Engineer: The target is a BON domain protein from Alienimonas, with this sequence: MAAAAFLLDRPHANLAQDLHRRASGALASSSHFRTQPVFCTVENTDEGDAVVLSGAVPSWHHKQLAQQAVMGALGRSGAFVRNRLTVAAR

The starting design is a 66-residue minibinder: MKYYRISDSSGHEQRIDLTEGKVRLINTKTGSIEGEMDLSLVSDKNLELIFESAKEDGLSVELIED

This is the structural model for those sequences.
Amino acid sequence: MAAAAFLLDRPHANLAQDLHRRASGALASSSHFRTQPVFCTVENTDEGDAVVLSGAVPSWHHKQLAQQAVMGALGRSGAFVRNRLTVAAR
Amino acid sequence: MKYYRISDSSGHEQRIDLTEGKVRLINTKTGSIEGEMDLSLVSDKNLELIFESAKEDGLSVELIED
């Protein structure tokens, strides 16, 4: 008889939750995105876990600011950023 | 020194500095560094995606060596 403890960690779910929390926190902490929110989701891909950024930003520069904030937060996790932000011209 | 420069016509650029190991976002009109991180935190995949995204957005990418 196994007292199957569903207390066992599910590494995939815990990692995705952790990645999302880190990315969301970095974006929320940035003054550049306080009024123009950038959204993120975590996707499992053939090349690893991706943090996917979405939303509209005022410039390419803002696309890169968001990406760098998230990459810094992901650290050496092995995840990468897939940037699907769009530039809303002017 | 050796860096990649990704620039738009609006006076902003990203520098990927291979000598100092830094990735910087710069407002070239003011000289202000608006974002900076260690290049060691940028995976090879993300570096590849940065260049691909720049090309898709029609930005110039230039390697600068001195």
């Amino acid at each position: 008889m196994a007292a199957a403890a569903f207390l066992l960690d599910r590494p995939h779910a815990n990692l995705a939750q952790d990645l999302h929390r880190r990315a969301s926190g970095a974006l929320a902490s940035s003054s550049h995105f306080r009024t123009q929110p950038v959204f993120c989701t975590v996707e499992n891909t053939d090349e690893g876990d991706a943090v996917v950024l979405s939303g509209a930003v005022p410039s390419w520069h803002h696309k890169q600011l968001a990406q760098q904030a998230v990459m810094g937060a992901l650290g050496r996790s092995g995840a990468f950023v897939r940037n699907r932000l769009t530039v809303a011209a002017r | 020194m050796k860096y990649y420069r990704i620039s738009d016509s609006s006076g902003h650029e990203q520098r990927i500095d291979l000598t100092e190991g830094k990735v910087r976002l710069i407002n070239t009109k003011t000289g202000s560094i608006e974002g900076e991180m260690d290049l060691s935190l940028v995976s090879d995949k993300n570096l590849e995606l940065i260049f691909e995204s720049a090309k898709e957005d029609g930005l110039s990418v230039e390697l600068i060596e001195d």

Where do they meet?

Analyst: The site runs along a helical stretch of the target, from Trp60 and His61 through Gln68 to Met71, then past Arg76 in a loop to a strand bearing Phe80 and Val81. The binder covers the helical stretch mainly with its strands, while its own helix reaches the target's strand. All structures and effects here are computed rather than measured, so real binding may differ.

Engineer: Each step mutates the parent, the best binder so far. What does Ser40Ile do in the binder's loop?

Analyst: It is predicted to be neutral. Serine hydrogen-bonds to the target's Arg76, whereas isoleucine rests against it, and the binder's Leu41 loses touch with that arginine. The hydrogen bond seems replaceable, but the parent stays unchanged.

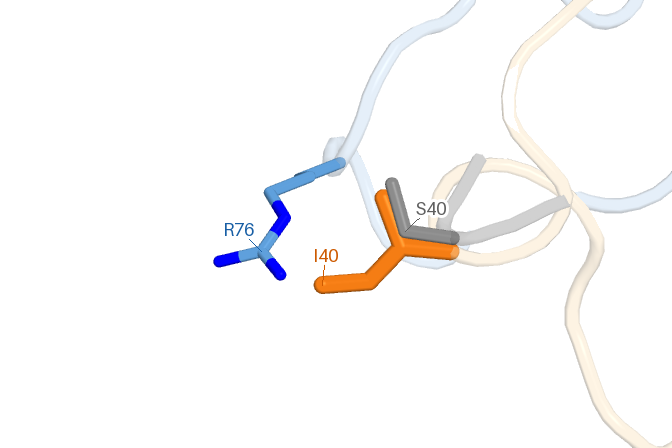
Ser40Ile beside the target's Arg76, with the old side chain gray, the new one orange and target residues blue. These views use one predicted model apiece and draw its polar contacts as dashes; the discussion ignores those that don't recur across predictions.

Engineer: And Ser53Asp, in the helix?

Analyst: Predicted affinity increases, and Asp53 is carried forward. Serine grazes the target's Lys63, while aspartate brushes Gln67 and Asn83. A negative charge may suit this polar patch near a lysine, though such faint contacts do not settle the reason.

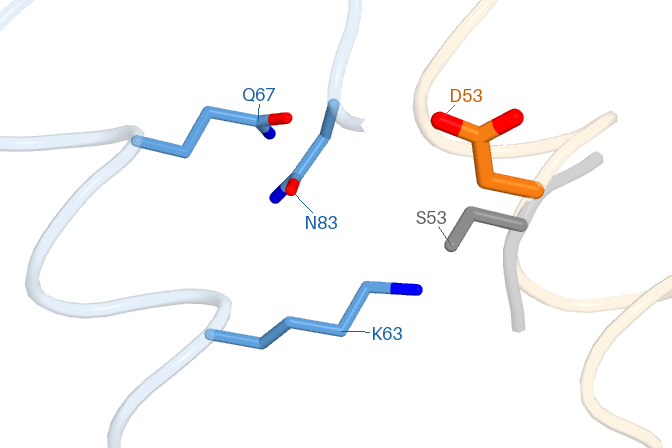
Ser53Asp with the target's Lys63, Gln67 and Asn83.

Engineer: What about Asp8Lys in the first strand with Lys45Leu in the helix?

Analyst: The predicted effect is strongly negative, and no reliable binding pose emerges. In the parent, Asp8 only skims the target's Trp60, but Lys45 lies against Phe80 and forms a salt bridge with Glu47. Losing that bridge is a plausible cause, although this step cannot separate the mutations.

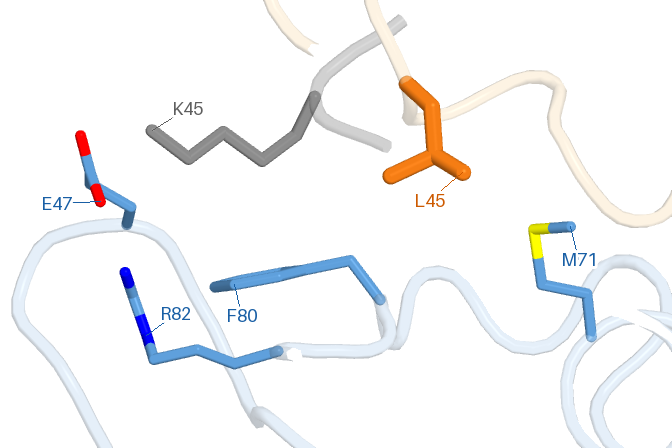
Lys45Leu, overlaid on the parent's pose, with the target's Glu47, Met71, Phe80 and Arg82.

Engineer: How does Gln14Asp fare in the second strand?

Analyst: It is expected to hurt badly. Glutamine lightly touches the target's Trp60, Gln64 and Gln68. Aspartate instead hydrogen-bonds to His61, while the binder's His12 loses His61 and its Leu25 loses Gln68. Other contacts form, suggesting a rearranged interface that the new hydrogen bond does not pay for.

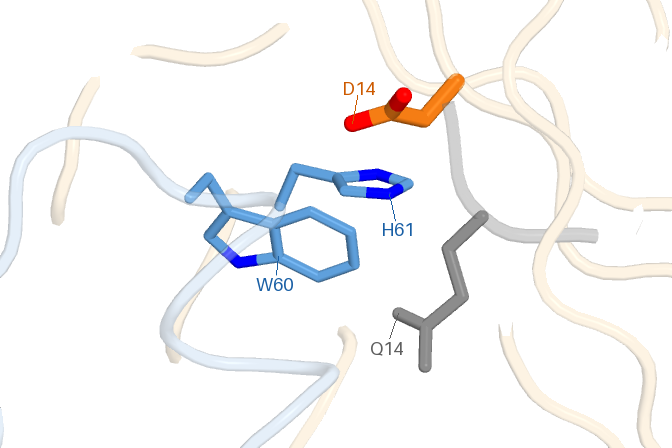
Gln14Asp near the target's Trp60 and His61, with the parent overlaid on the new pose.

Engineer: Suppose Glu13Ala in the second strand accompanies Met37Trp in the fourth?

Analyst: Predicted affinity decreases sharply. Alanine gives up a marginal contact with the target's Trp60. Tryptophan keeps methionine's contact with the target's Gln68 but loses Met71, and the binder's Leu41 comes off Gly75 and Arg76. The large ring may fit poorly, though its effect is not isolated.

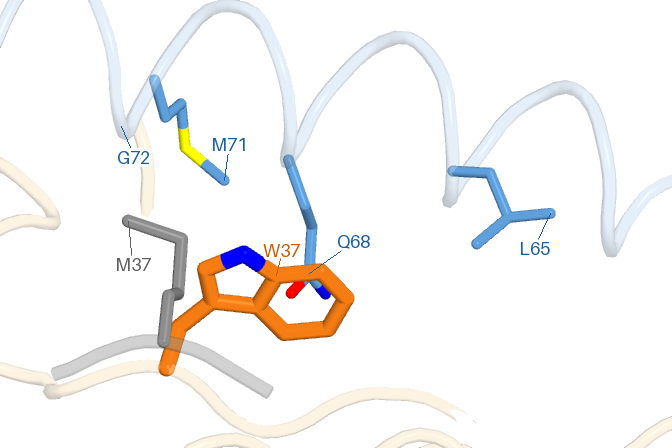
Met37Trp with the target's Leu65, Gln68, Met71 and Gly72.

Engineer: And Glu34Lys with Met37Phe, both in the fourth strand?

Analyst: That pair is computed to be highly unfavorable. Lysine still touches the target's His61 but lacks glutamate's hydrogen bond to it. Phenylalanine retains the target's Gln68 and Met71, while the binder's Leu25 loses Gln68. The charge reversal, the rigid ring or both could be responsible.

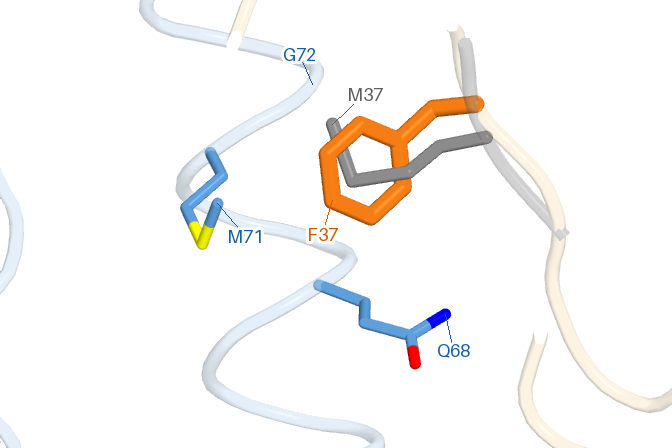
Met37Phe with the target's Gln68, Met71 and Gly72.

Engineer: What happens with Met37Gly plus the loop mutation Leu59Ile?

Analyst: They are predicted to be severely deleterious, leaving the binder without a dependable placement. Glycine removes the side chain that meets the target's Gln68 and Met71, and it can weaken a strand. Isoleucine reshapes a side chain that lies on the target's Trp60, which may also contribute.

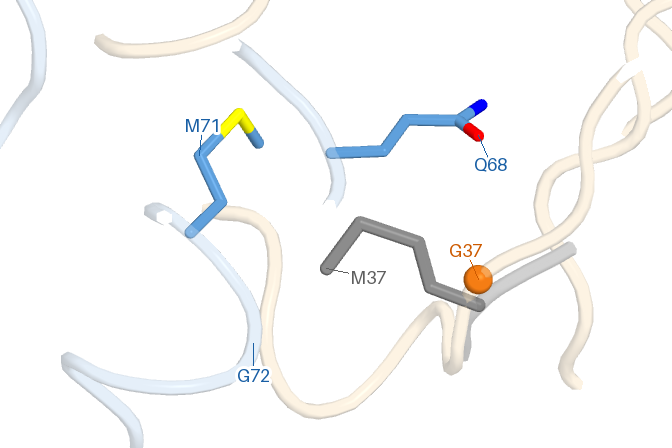
Met37Gly with the target's Gln68, Met71 and Gly72.

Engineer: What does Lys45Trp do by itself?

Analyst: Predicted affinity decreases steeply, again with no trustworthy pose. Tryptophan could in principle cover the target's Phe80, but it cannot replace the salt bridge to Glu47. Together with the leucine variant, this suggests that hydrophobicity is no substitute for lysine's flexible chain and charge.

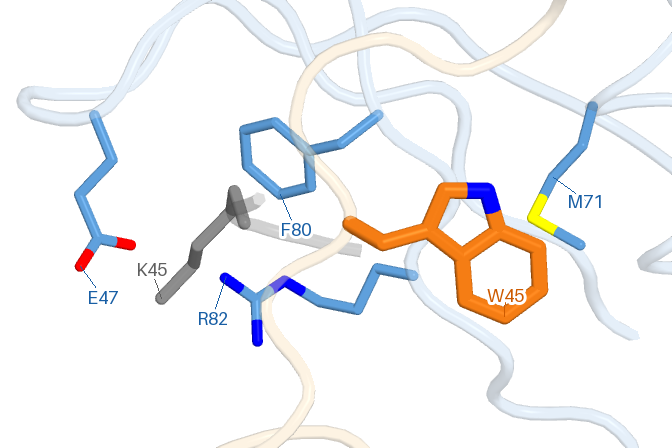
Lys45Trp, overlaid on the parent's pose, with the target's Glu47, Met71, Phe80 and Arg82.

Engineer: How about Asp53Thr with Leu59Val?

Analyst: The predicted effect is negative and large. Threonine grazes the target's Lys63, Gln64 and Asn83, and valine still meets Trp60. Farther away, the binder's Glu34 and Lys45 lose packing against the target's His61 and Glu47, and its Ser40 loses the bond to Arg76. The local contacts explain little.

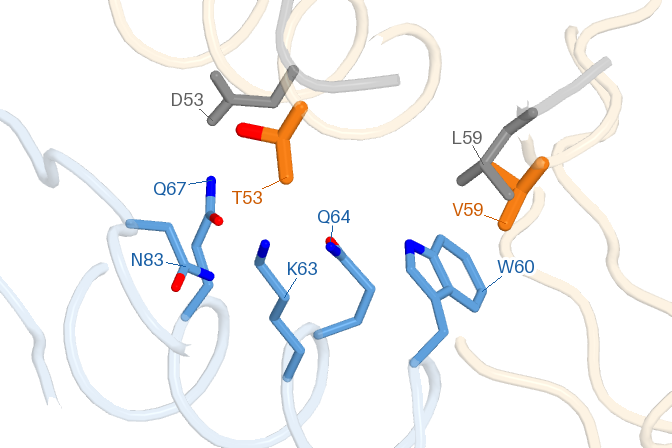
Asp53Thr and Leu59Val with the target's Trp60, Lys63, Gln64, Gln67 and Asn83.

Engineer: And Glu34Met alone?

Analyst: Predicted affinity is about the same, so the parent stands. The hydrogen bond to the target's His61 disappears, methionine just reaches Leu65, and packing around Trp60 is redistributed. That bond therefore looks dispensable.

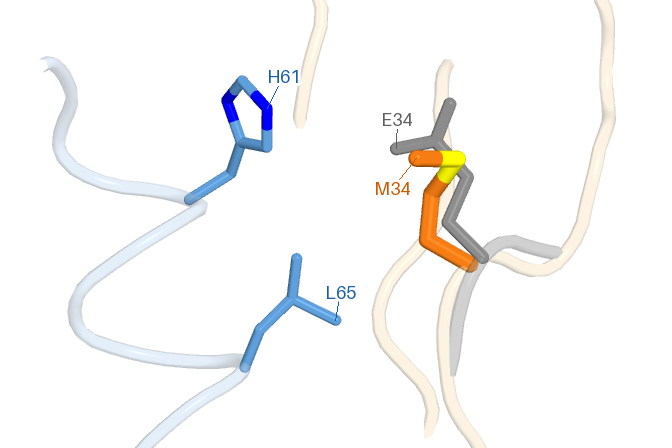
Glu34Met with the target's His61 and Leu65.

Engineer: What follows from Leu25His in the third strand and Asp57Val in the helix?

Analyst: Together they are expected to hurt. Histidine keeps leucine's contacts with the target's Gln64, Leu65 and Gln68, adding His61 and a hydrogen bond to Gln68. Valine, however, forfeits aspartate's salt bridge to the target's Lys63. That loss, or burying a polar ring, may outweigh the additions.

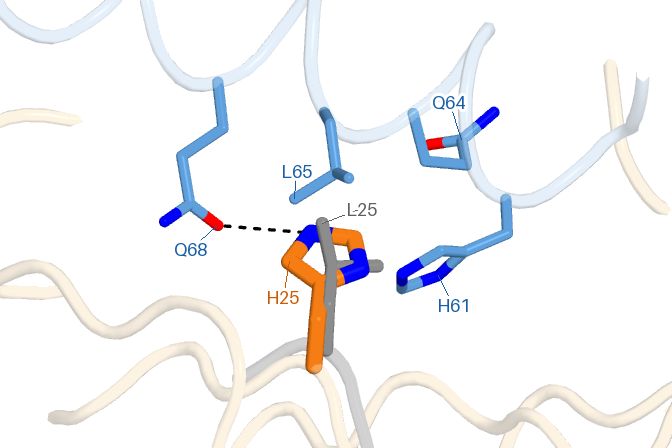
Leu25His with the target's His61, Gln64, Leu65 and Gln68.

Engineer: What about Gln14Leu in the second strand and Asn46Gln in the helix?

Analyst: This step is computed to be favorable, and both mutations join the parent. Leucine settles against the target's Trp60, which Gln14 only skims. Gln46 preserves the contact with the target's Met71 and the hydrogen bond to the Val81 backbone, though it leaves Phe80. The binder's Asp8 and Asp57 now also lie against Trp60, and its Val23 backbone bonds to the target's Gln68. Better burial of the tryptophan may help, but neither mutation can take sole credit.

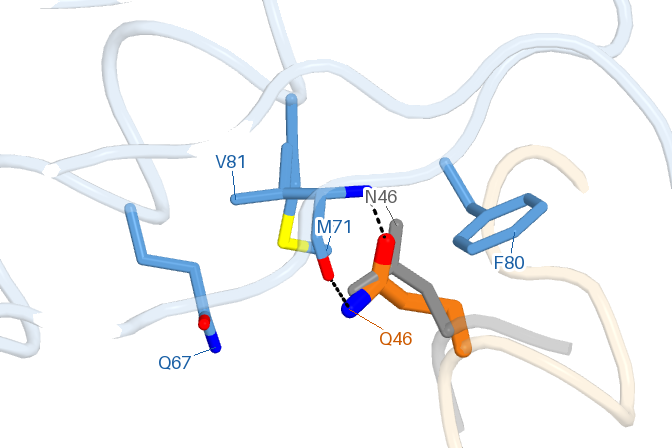
Asn46Gln with the target's Gln67, Met71, Phe80 and Val81.

Engineer: From that parent, what does Gln46Leu do?

Analyst: It is predicted to be strongly deleterious. Leucine keeps the target's Met71 but loses both the packing and the hydrogen bond at Val81, and contacts shift elsewhere. The amide probably helps hold the binder against the target's strand.

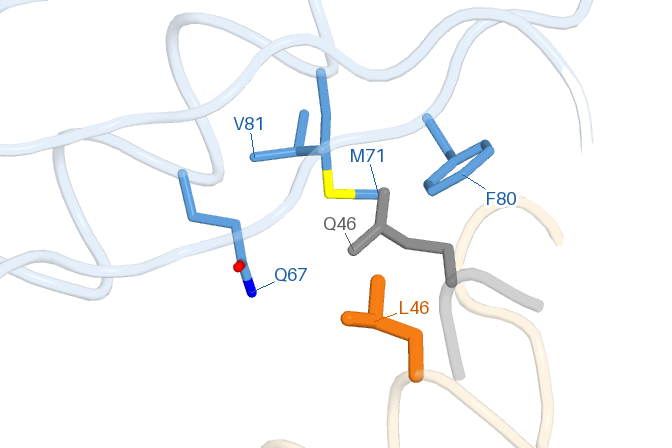
Gln46Leu with the target's Gln67, Met71, Phe80 and Val81.

Engineer: And Leu25Glu?

Analyst: Predicted affinity decreases greatly. Leucine sits against the target's Gln64 and Leu65, whereas glutamate keeps Leu65, leaves Gln64 and hydrogen-bonds to His61. Stripping water from a charged group here likely costs more than the bond returns.

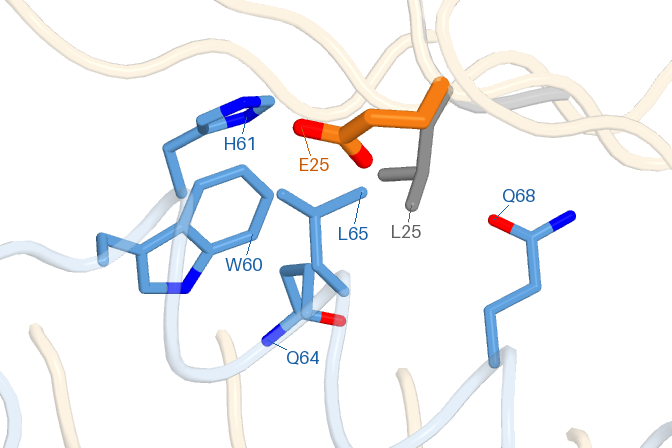
Leu25Glu with the target's Trp60, His61, Gln64, Leu65 and Gln68.

Engineer: How does Gln46Met compare with the parent?

Analyst: Its predicted effect is negative, though milder than leucine's. Methionine contacts the target's Met71, Phe80 and Val81 but makes no hydrogen bond to the backbone. Packing seems to compensate only partly for the missing amide.

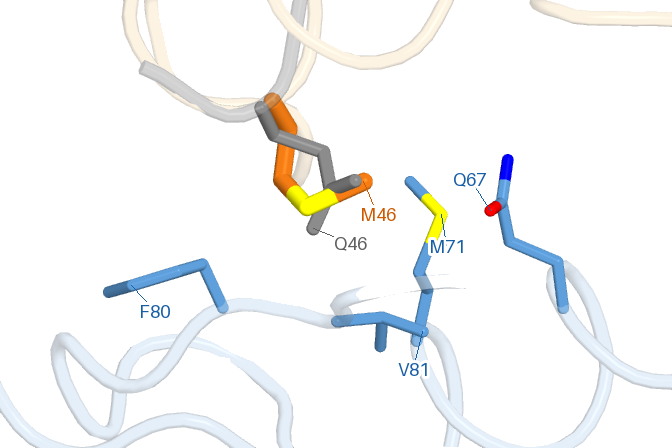
Gln46Met with the target's Gln67, Met71, Phe80 and Val81.

Engineer: What of Glu13Tyr with Glu34Trp?

Analyst: The combination is computed to be unfavorable. Position 13 still hardly reaches the target's Trp60, while the new tryptophan spreads over His32, His61 and Leu65. Meanwhile, the binder's Val23 loses its bond to Gln68 and its Asp57 leaves Trp60, so the added bulk may displace useful contacts.

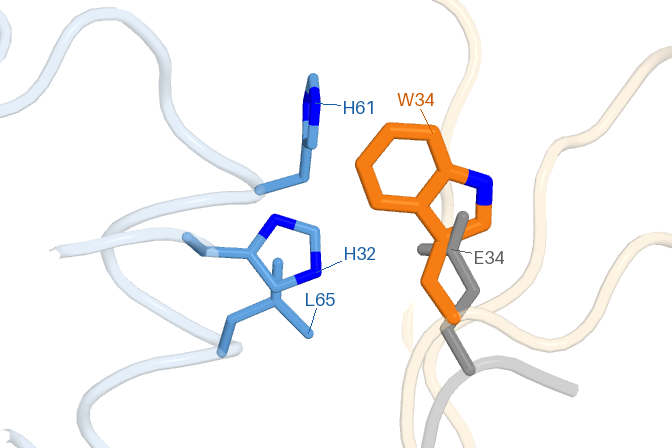
Glu34Trp with the target's His32, His61 and Leu65.

Engineer: And Asp8Ser with Leu25Phe?

Analyst: Predicted affinity decreases. Serine still touches the target's Trp60, and phenylalanine adds Trp60 and His61 to leucine's contacts. But the binder's Ile6 and Asp57 come away from Trp60, and its Val23 loses the bond to Gln68. The ring may crowd its neighbors, though the serine could matter too.

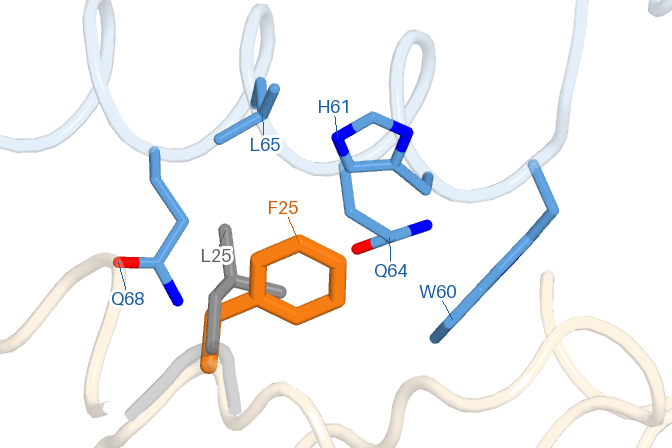
Leu25Phe with the target's Trp60, His61, Gln64, Leu65 and Gln68.

Engineer: What does Met37Leu do?

Analyst: It is predicted to be beneficial and is kept. In this parent, methionine contacts only the target's Met71, whereas leucine reaches Gln68 as well. A compact, branched hydrophobic side chain apparently fits this part of the helix well.

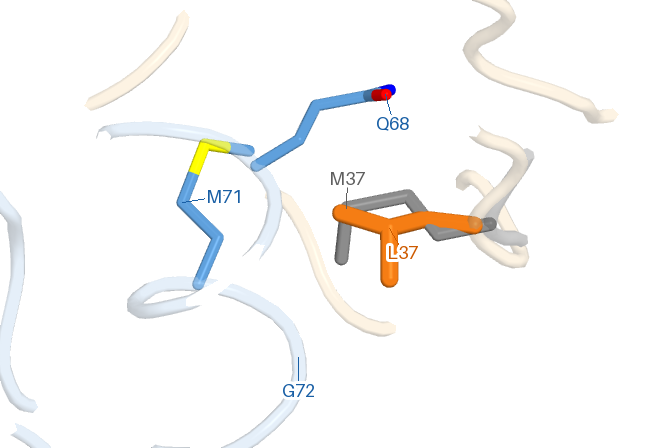
Met37Leu with the target's Gln68, Met71 and Gly72.

Engineer: Where does that leave the design?

Analyst: The best design carries Gln14Leu, Met37Leu, Asn46Gln and Ser53Asp. Its predicted affinity is far above the starting design's, and its interface is modelled with confidence. Its sequence is: MKYYRISDSSGHELRIDLTEGKVRLINTKTGSIEGELDLSLVSDKQLELIFEDAKEDGLSVELIED

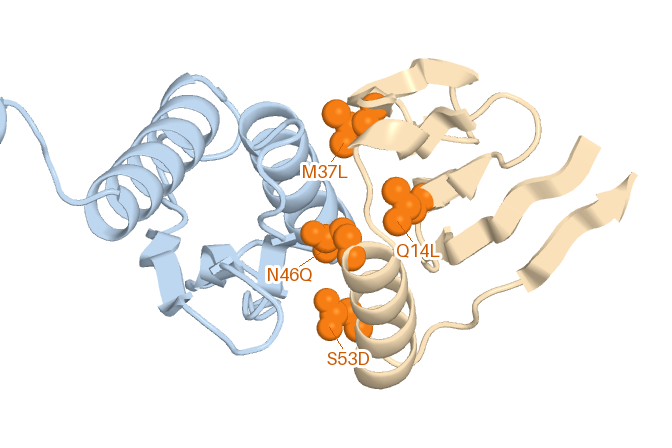
The final complex, with the target pale blue, the binder pale orange and side chains that differ from the start as orange spheres.

Engineer: What does this target want from a binder?

Analyst: The predictions favor medium-sized hydrophobic side chains along the target's helix: the binder's Leu14 joining Ile6 and Leu59 around the target's Trp60, Leu25 against Gln64 and Leu65, and Leu37 against Gln68 and Met71. On the binder's helix, they favor an amide at 46 that bonds to the target's Val81 backbone, lysine at 45 for Glu47 and Phe80, and aspartate at 53. The salt bridge from the binder's Asp57 to Lys63 may also be worth keeping, though that evidence, like the case for Leu14, comes from paired mutations. Binder positions 34 and 40 can each give up a hydrogen bond.

The predictions argue against acidic residues at binder positions 14 and 25, and against hydrophobic replacements at 45 and 46. Paired mutations also cast doubt on rings at 25, 34 and 37, and on glycine at 37. A new contact is best judged by what the rest of the interface gives up to make it.